# Fitting a minibinder to a sheet of mixed chemistry

A surface that mixes oily and charged side chains poses an awkward problem. Burying hydrophobic groups is favorable, but covering a neighboring charge strips away its water, a cost that a well-placed polar partner must repay. The site considered here, on a DUF3224 domain-containing protein from Planctomycetia, presented that mixture across a set of β-strands and nearby loops.

The target sequence: MVVDDGPEKSGAACCEGCASKPGASSGIWSGEYRCPEGSGRRPVAFTAFLLQERDGIEAMIREANTFGDDRSPRLHATAEGRYDGATRTLQFVKSYDGTGGVSHDVGYKGTVSSDSAQILEGTWDIAGYQGTYTMKRKAVVE

The starting minibinder, 65 residues long: QLRLYEDGLYFELRYRKSDGYFVAYVSYPLRGRDRSFFFRFRDFESALEFLEDFADLVLDFYRRR

Predicted structure:
């Protein structure tokens, strides 16, 4: 076993030597999305676990079922995308996984704040139909 | 030190004296294979909150089927 006194190395040596340090945007995010004004729909809260490895992004996203069928209280989605560290731009496709009868894709974009803690002016898009979102990362110290 | 195993989700929380971080090691299935990661926190409460939120979300995904 490698003795590891560095900030990010000791756990890898203790577990299996293959645990990875996730990228700076990784963590649990809490947010909400909004539909356009004429939709009549209220903001929807969501929770996501986002995992960044290098420039790649994947996520698990859960929200209340506000537009699916009545067989599930929640909708679930997965996401895949990219993070550009130079511009702090996060871009991903959110894919509902069939819970609640919902299985379409939504494009998400946003700029992560310089402290890697929030997106304040996010947008989502379905074939030109657009809305907004915000989300905040729970405090995770690197 | 805190450990939990449930439904393919494993995590371990340790205090690392060398730099004073609480380190959460997590392993879970993603895309058909187990993935292992670590996260660091300056305080125990933040580490517990993360692990609770992480476990709740991930187990909910696995159990929705």

All structures and outcomes here were computed rather than measured, with each change in binding reflecting how a structure prediction model rated that variant's interface.

At the start, the binder's helix lay across target I28, F49, M60, R62 and H76, its fourth strand ran alongside target A19 to P22, and its third strand reached target F49, E58 and M60. At each step, a script made substitutions in the parent, meaning the best design so far. Substitutions always refer to the binder, and target residues are marked as such.

## Step 1: L4F+F41Y

L4F+F41Y gave a predicted gain and became the parent. On the fourth strand, F41 had only grazed target A139, V140 and V141, whereas tyrosine, with its added hydroxyl, hydrogen-bonded to the backbone of target V140. Position 4 made no lasting contact in either form. The new bond may have helped, but the binder also moved on the target, and neither substitution was tested alone.

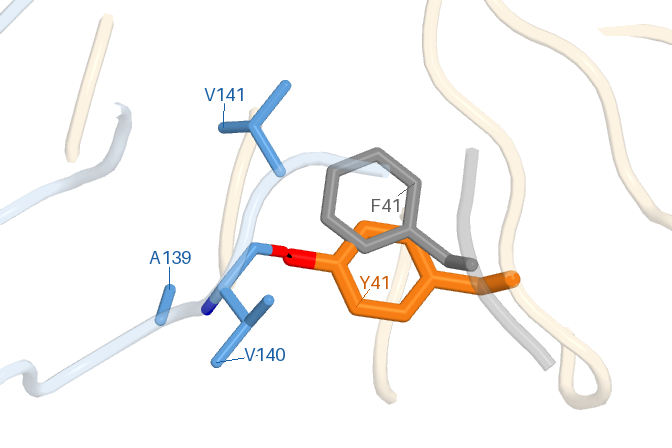
F41Y beside target A139, V140 and V141, with the old side chain in gray, the new one in orange and target residues in blue. Throughout, dashed lines are the polar contacts of just the one model drawn; a bond that most other predictions lack is treated as absent in the text.

## Step 2: Q1G+S27E+F38E

Q1G+S27E+F38E left predicted binding about the same, so the parent stayed. S27E removed a hydrogen bond to target K9, and F38E gave up contacts with target E16 and A19 and a backbone hydrogen bond to target S20. Position 1 remained off the interface. The binder settled differently, bringing F39 against target P22, S26 and F49, which may have offset the losses.

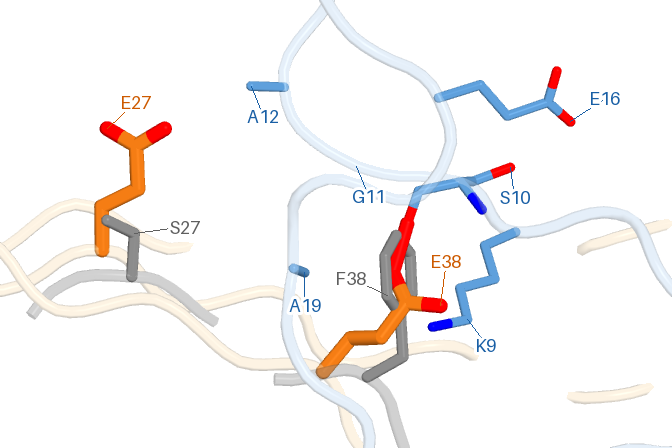
F38E and S27E with target K9, E16 and A19.

## Step 3: Q1G+F61M

With Q1G+F61M, predicted affinity decreased sharply. The helix residue F61 had rested against target M60, I61, H76 and A77, while methionine reached only target M60 and H76. A flexible chain probably filled this spot less well than a broad, rigid ring. Q1G made no contact and had appeared in the neutral step 2, making F61M the likelier cause.

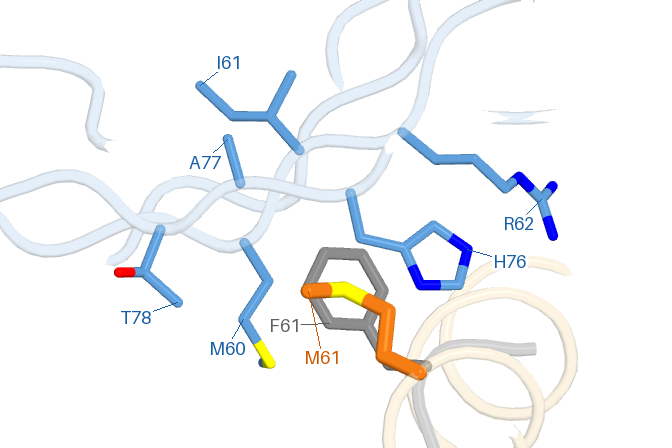
F61M with target M60, I61, H76 and A77.

## Step 4: R14Y+R64S

R14Y+R64S underperformed the parent in silico. Y14 gained a hydrogen bond to target E16, where arginine had had no stable partner. Near the helix end, R64 had touched target H76 and T99 and formed a salt bridge with target D97; serine offered just a hydrogen bond to target H76. Either substitution could have been responsible.

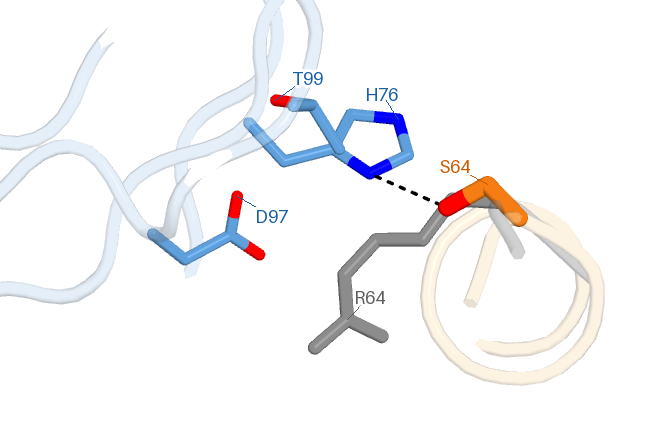
R64S with target H76, D97 and T99.

## Step 5: R3V+F61S

R3V+F61S produced a large predicted loss. Serine only skimmed target M60 and H76, vacating most of the space the F61 ring had filled, and the binder shifted. R3V removed no more than a glancing contact with target V3. Together with step 3, this suggested that position 61 needed hydrophobic bulk.

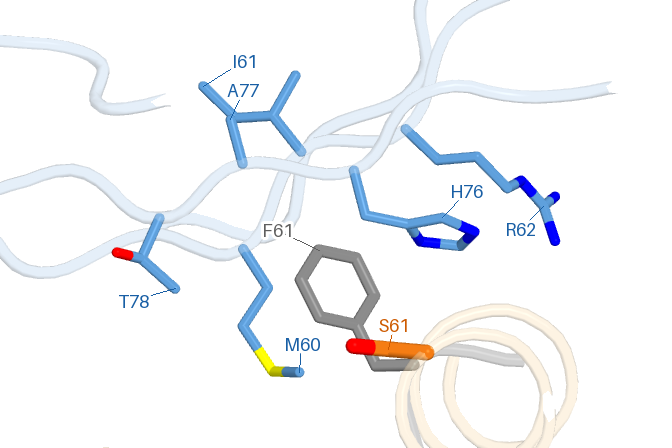
F61S with target M60, I61, H76 and A77.

## Step 6: R3F+G8W+D56Y

R3F+G8W+D56Y was predicted to bind far worse. Neither F3 nor W8 found a stable partner, and the binder changed position. D56 had formed a salt bridge with target R62, and tyrosine lay against that arginine without balancing its charge. The lost pairing was one plausible cause, though replacing a loop glycine with tryptophan can also strain a fold.

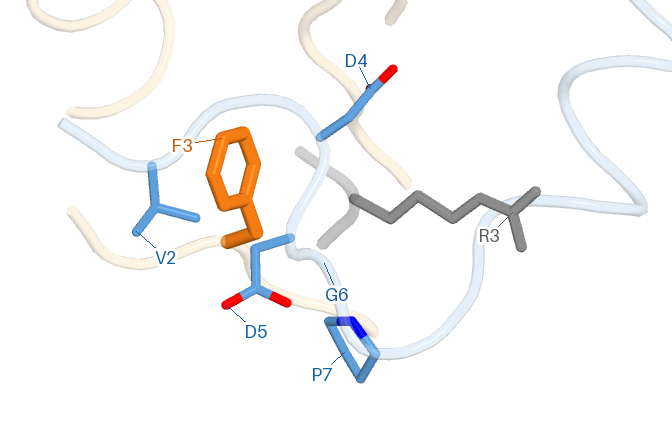
R3F near target V2, D4 and D5, with the old binder laid onto the new pose.

## Step 7: L30F+S36A+F37L

L30F+S36A+F37L outperformed the parent in silico and replaced it, keeping the step 1 substitutions. In the parent, L30 had touched only target M60; phenylalanine extended to target E58 and T78 as well. A36 sat against target A19 and made a backbone hydrogen bond with target S20, both of which serine had merely brushed. L37 kept target F49 and L51 but let go of target P22 and V141.

The binder also moved, bringing Y25 to target C15 and R31 to target E80, while Y41 lost its hydrogen bond. More bulk at position 30 and less at 36 and 37 may have seated the strands better, but the contributions could not be separated.

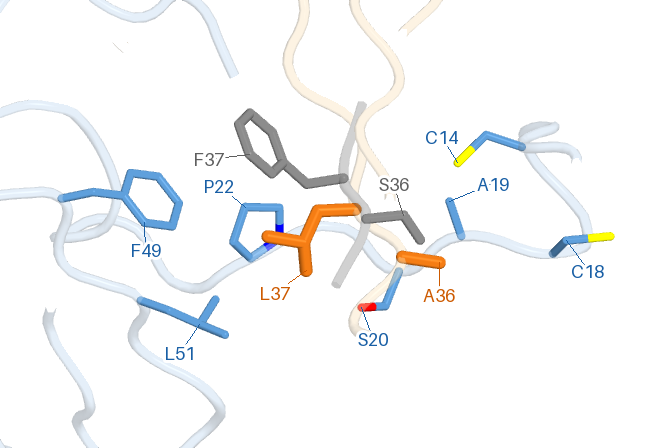
F37L and S36A with target A19, S20, P22, F49 and L51.

## Step 8: Q1G+R14Y

Q1G+R14Y was predicted to diminish binding relative to the new parent. Neither position held a lasting target contact before or after, and the bond Y14 had made in step 4 did not reappear. The contacts did not explain this result.

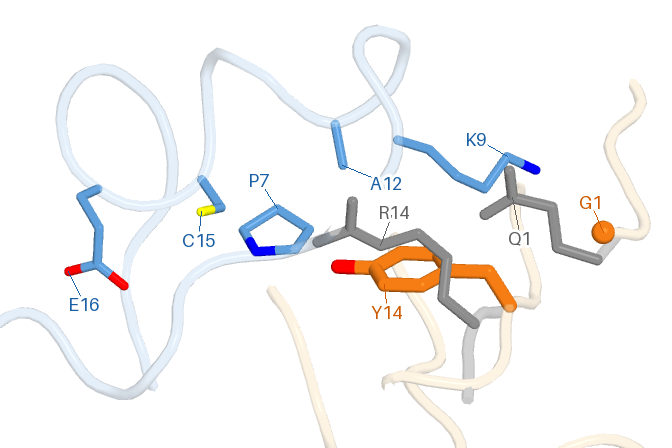
R14Y and Q1G with target P7, K9, C15 and E16.

## Step 9: R16D+L37Q+R64K

Predicted affinity decreased steeply with R16D+L37Q+R64K. Reversing the charge at position 16 broke a salt bridge with target E16. Q37 touched target P22 and L51 but no longer target F49, and K64 scarcely reached target H76, which arginine had leaned on. Binder D53 also lost its salt bridge with target K138. Broken charge pairs and a polar amide in an oily patch could both have contributed.

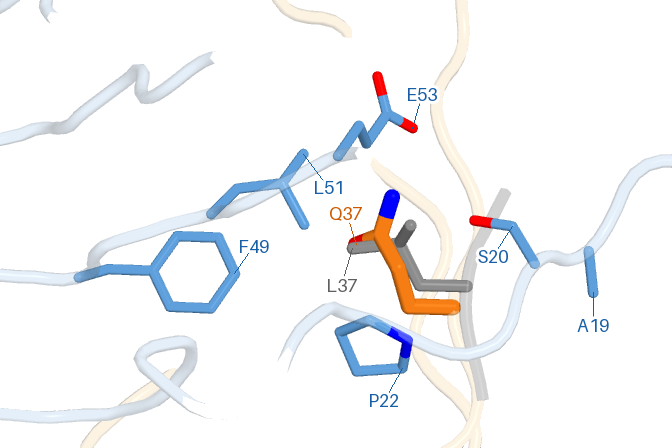
L37Q with target P22, F49, L51 and E53.

## Step 10: D7E+Y15F

D7E+Y15F brought a predicted loss. Both substitutions were conservative, and neither position engaged the target in either form. The only contact change, a new hydrogen bond between binder D56 and target R62, offered no explanation.

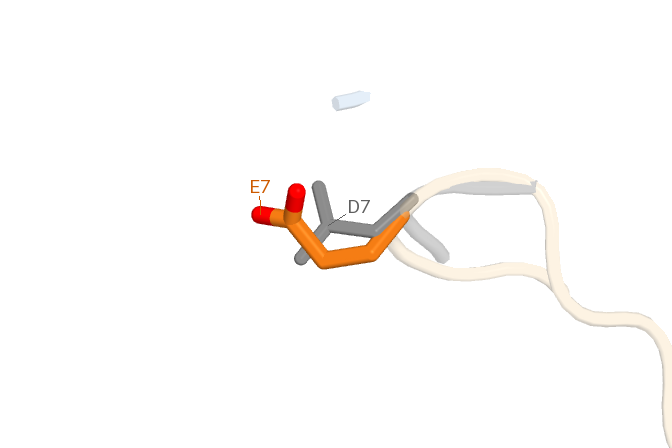
D7E, with no target residue close enough to be drawn.

## Step 11: L37Q+F38T+Y41F

L37Q+F38T+Y41F was predicted to bind worse. Glutamine again lost target F49, although this time it hydrogen-bonded to target E53. T38 preserved the backbone bond to target S20 but lacked the ring's contacts along target A19 to K21. Position 41 moved from target V140 to V141. The added polar bond apparently did not make up for the reduced nonpolar contact.

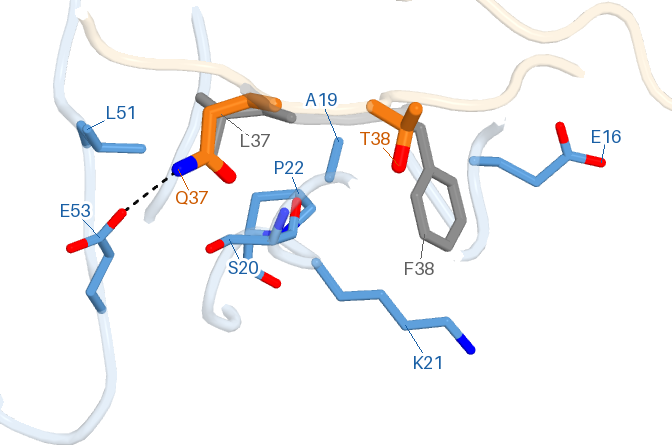
L37Q and F38T with target A19, S20, K21, L51 and E53.

## Step 12: Y21R+A36S+F38W

In silico, Y21R+A36S+F38W underperformed. R21 formed a salt bridge with target E142 where tyrosine had made no contact. S36 kept alanine's contacts and added a hydrogen bond with target S20, and W38 covered the same target residues as phenylalanine. These contacts did not account for the loss, a reminder that added interactions need not improve a design.

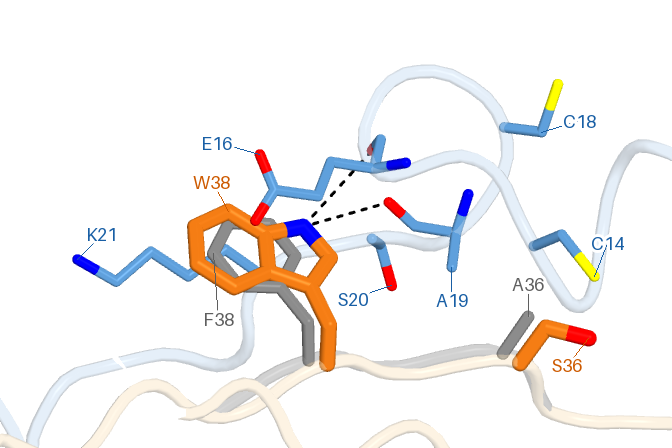
F38W and A36S with target A19, S20 and K21.

## Step 13: R42V+F54I+L57I

R42V+F54I+L57I decreased predicted affinity. Both isoleucines retained their predecessors' contacts, including target F49, with I54 adding target I28 and I57 adding target T47. Position 42 stayed clear of the target. Elsewhere, the salt bridge from R16 to target E16 disappeared, as did contacts with target C15 and A19. Isoleucine branches close to the backbone, so it may have altered how the helix sat.

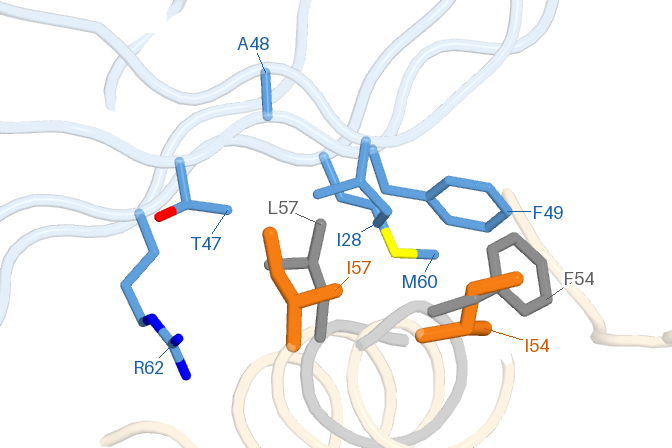
L57I and F54I with target I28, T47, A48, F49 and R62.

## Step 14: F61M+R64S

F61M+R64S led to a predicted loss. As in step 3, methionine held on to target M60 and H76 but missed target I61 and A77. S64 replaced arginine's contact against target H76 with a hydrogen bond. The repeated pattern pointed to the missing ring, though the drop was smaller this time.

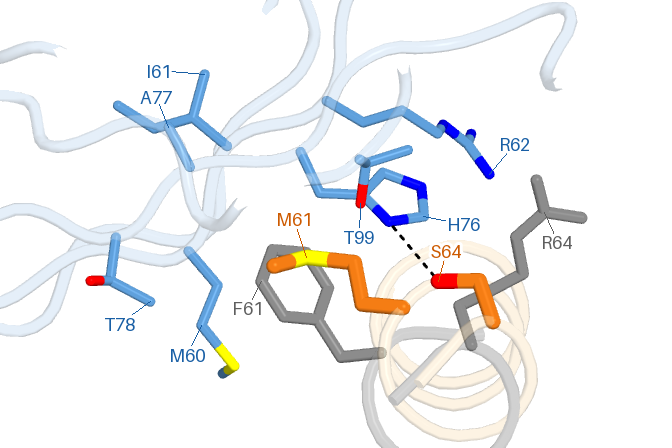
F61M and R64S with target M60, I61, H76 and A77.

## Step 15: Y10E+D60L

Y10E+D60L was predicted to diminish binding greatly. D60 had formed salt bridges with target R62 and R74 and a hydrogen bond with target H76. Leucine touched target R62 and H76 but could supply none of those polar bonds. Y10E also removed a contact with target C14, and the binder shifted. Covering a basic patch without a countercharge was probably costly.

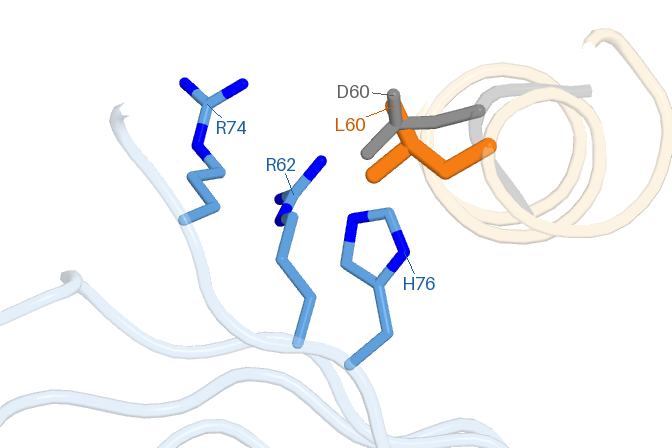
D60L with target R62, R74 and H76.

## Step 16: F38E+E49S+R65Q

F38E+E49S+R65Q underperformed in silico. E38 kept the backbone bond to target S20 and a contact with target K21, but no longer lay against target A19. E49S removed a salt bridge with target K138, while position 65 had no stable partner either way. Since F38E had been part of a neutral variant in step 2, any cost it carried seemed to depend on context.

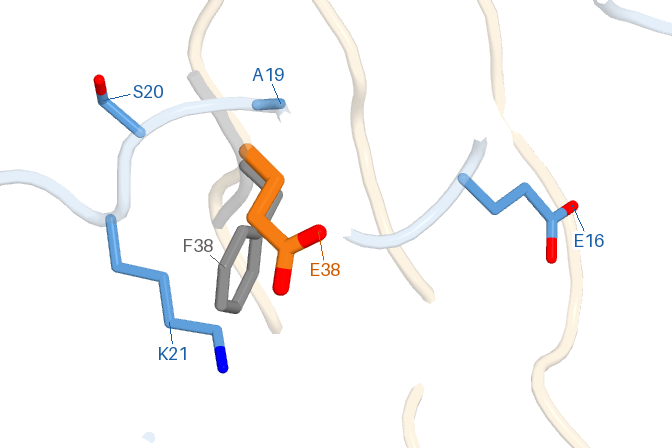
F38E with target E16, A19, S20 and K21.

## Step 17: L2A+R16F+F30Y

For L2A+R16F+F30Y, the predicted loss was large. Y30 hydrogen-bonded to target E58 but left target M60 and T78, which phenylalanine had covered. R16F broke the salt bridge with target E16, and position 2 remained out of contact. Binder L37 also lost target F49. The hydroxyl may have drawn the ring off its hydrophobic seat, although step 9 had also combined removal of R16 with a steep drop.

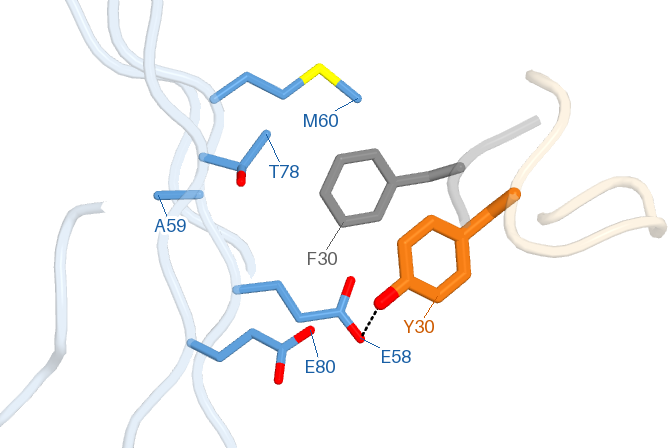
F30Y with target E58, M60, T78 and E80.

## Step 18: R64S+R65Q

R64S+R65Q performed about level with the parent in silico and was not adopted. Serine again hydrogen-bonded to target H76 in place of arginine's contact, and Q65 came within grazing distance of target D97. This tolerance suggested that F61M had driven the loss in step 14. It said less about step 4, whose parent had paired R64 with target D97.

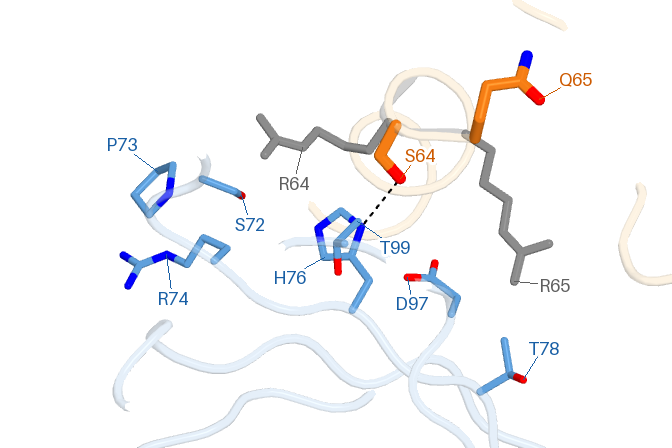
R64S and R65Q with target H76, D97 and T99.

## Step 19: L37E+Y41F

L37E+Y41F was predicted to bind much worse. Glutamate kept target L51, lost target F49 and placed a negative charge near target E53. Next door, A36 lost its backbone bond to target S20. F41 only brushed target V140 and V141, loosening tyrosine's hold on the former. Charge repulsion and lost hydrophobic contact at position 37 seemed the likeliest causes.

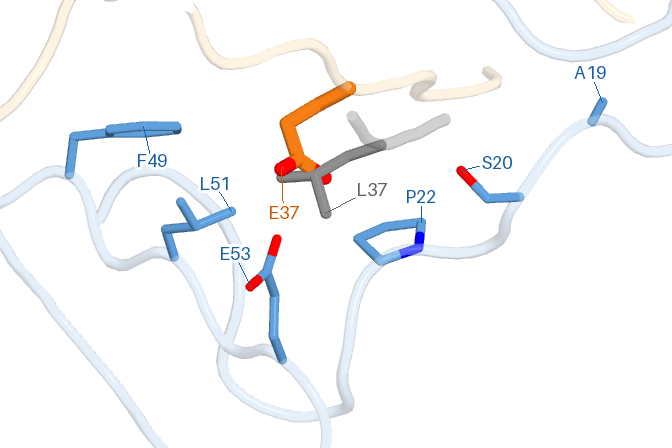
L37E with target S20, F49, L51 and E53.

## The resulting design

The best design was the one from step 7, carrying L4F+L30F+S36A+F37L+F41Y. It was predicted to bind far better than the start, and its interface was modelled with confidence.

Its sequence: QLRFYEDGLYFELRYRKSDGYFVAYVSYPFRGRDRALFFRYRDFESALEFLEDFADLVLDFYRRR

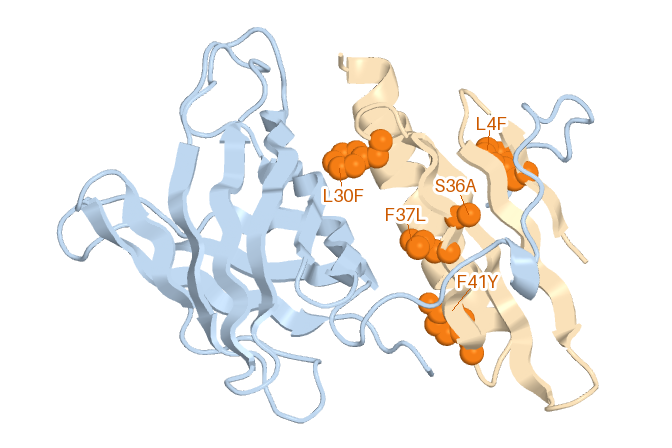
The final complex, with the target in pale blue, the binder in pale orange and side chains that differ from the start as orange spheres.

## What this target wants from a binder

The predictions favored a hydrophobic center with carefully matched shapes: phenylalanine at binder position 61 against target M60, I61, H76 and A77, phenylalanine at 30 over target M60 and T78, and leucine at 37 on target F49 and L51. Binder F54 and L57 added cover for target F49. Along the target loop, a small A36 and an aromatic F38 made backbone bonds with target S20, while Y41 met target V140.

Around that center, they favored complementary charges: acidic side chains at binder positions 56 and 60 facing the basic patch around target R62, acids at 49 and 53 facing target K138, and arginine at 16 facing target E16. Positions 64 and 65 appeared more forgiving.

The predictions argued against replacing the ring at 61, putting a polar or acidic residue at 37, adding a hydroxyl at 30, using isoleucines at 54 and 57, or trading salt bridges for bulk. Because every substitution was tested alongside others, each of these preferences remains an inference.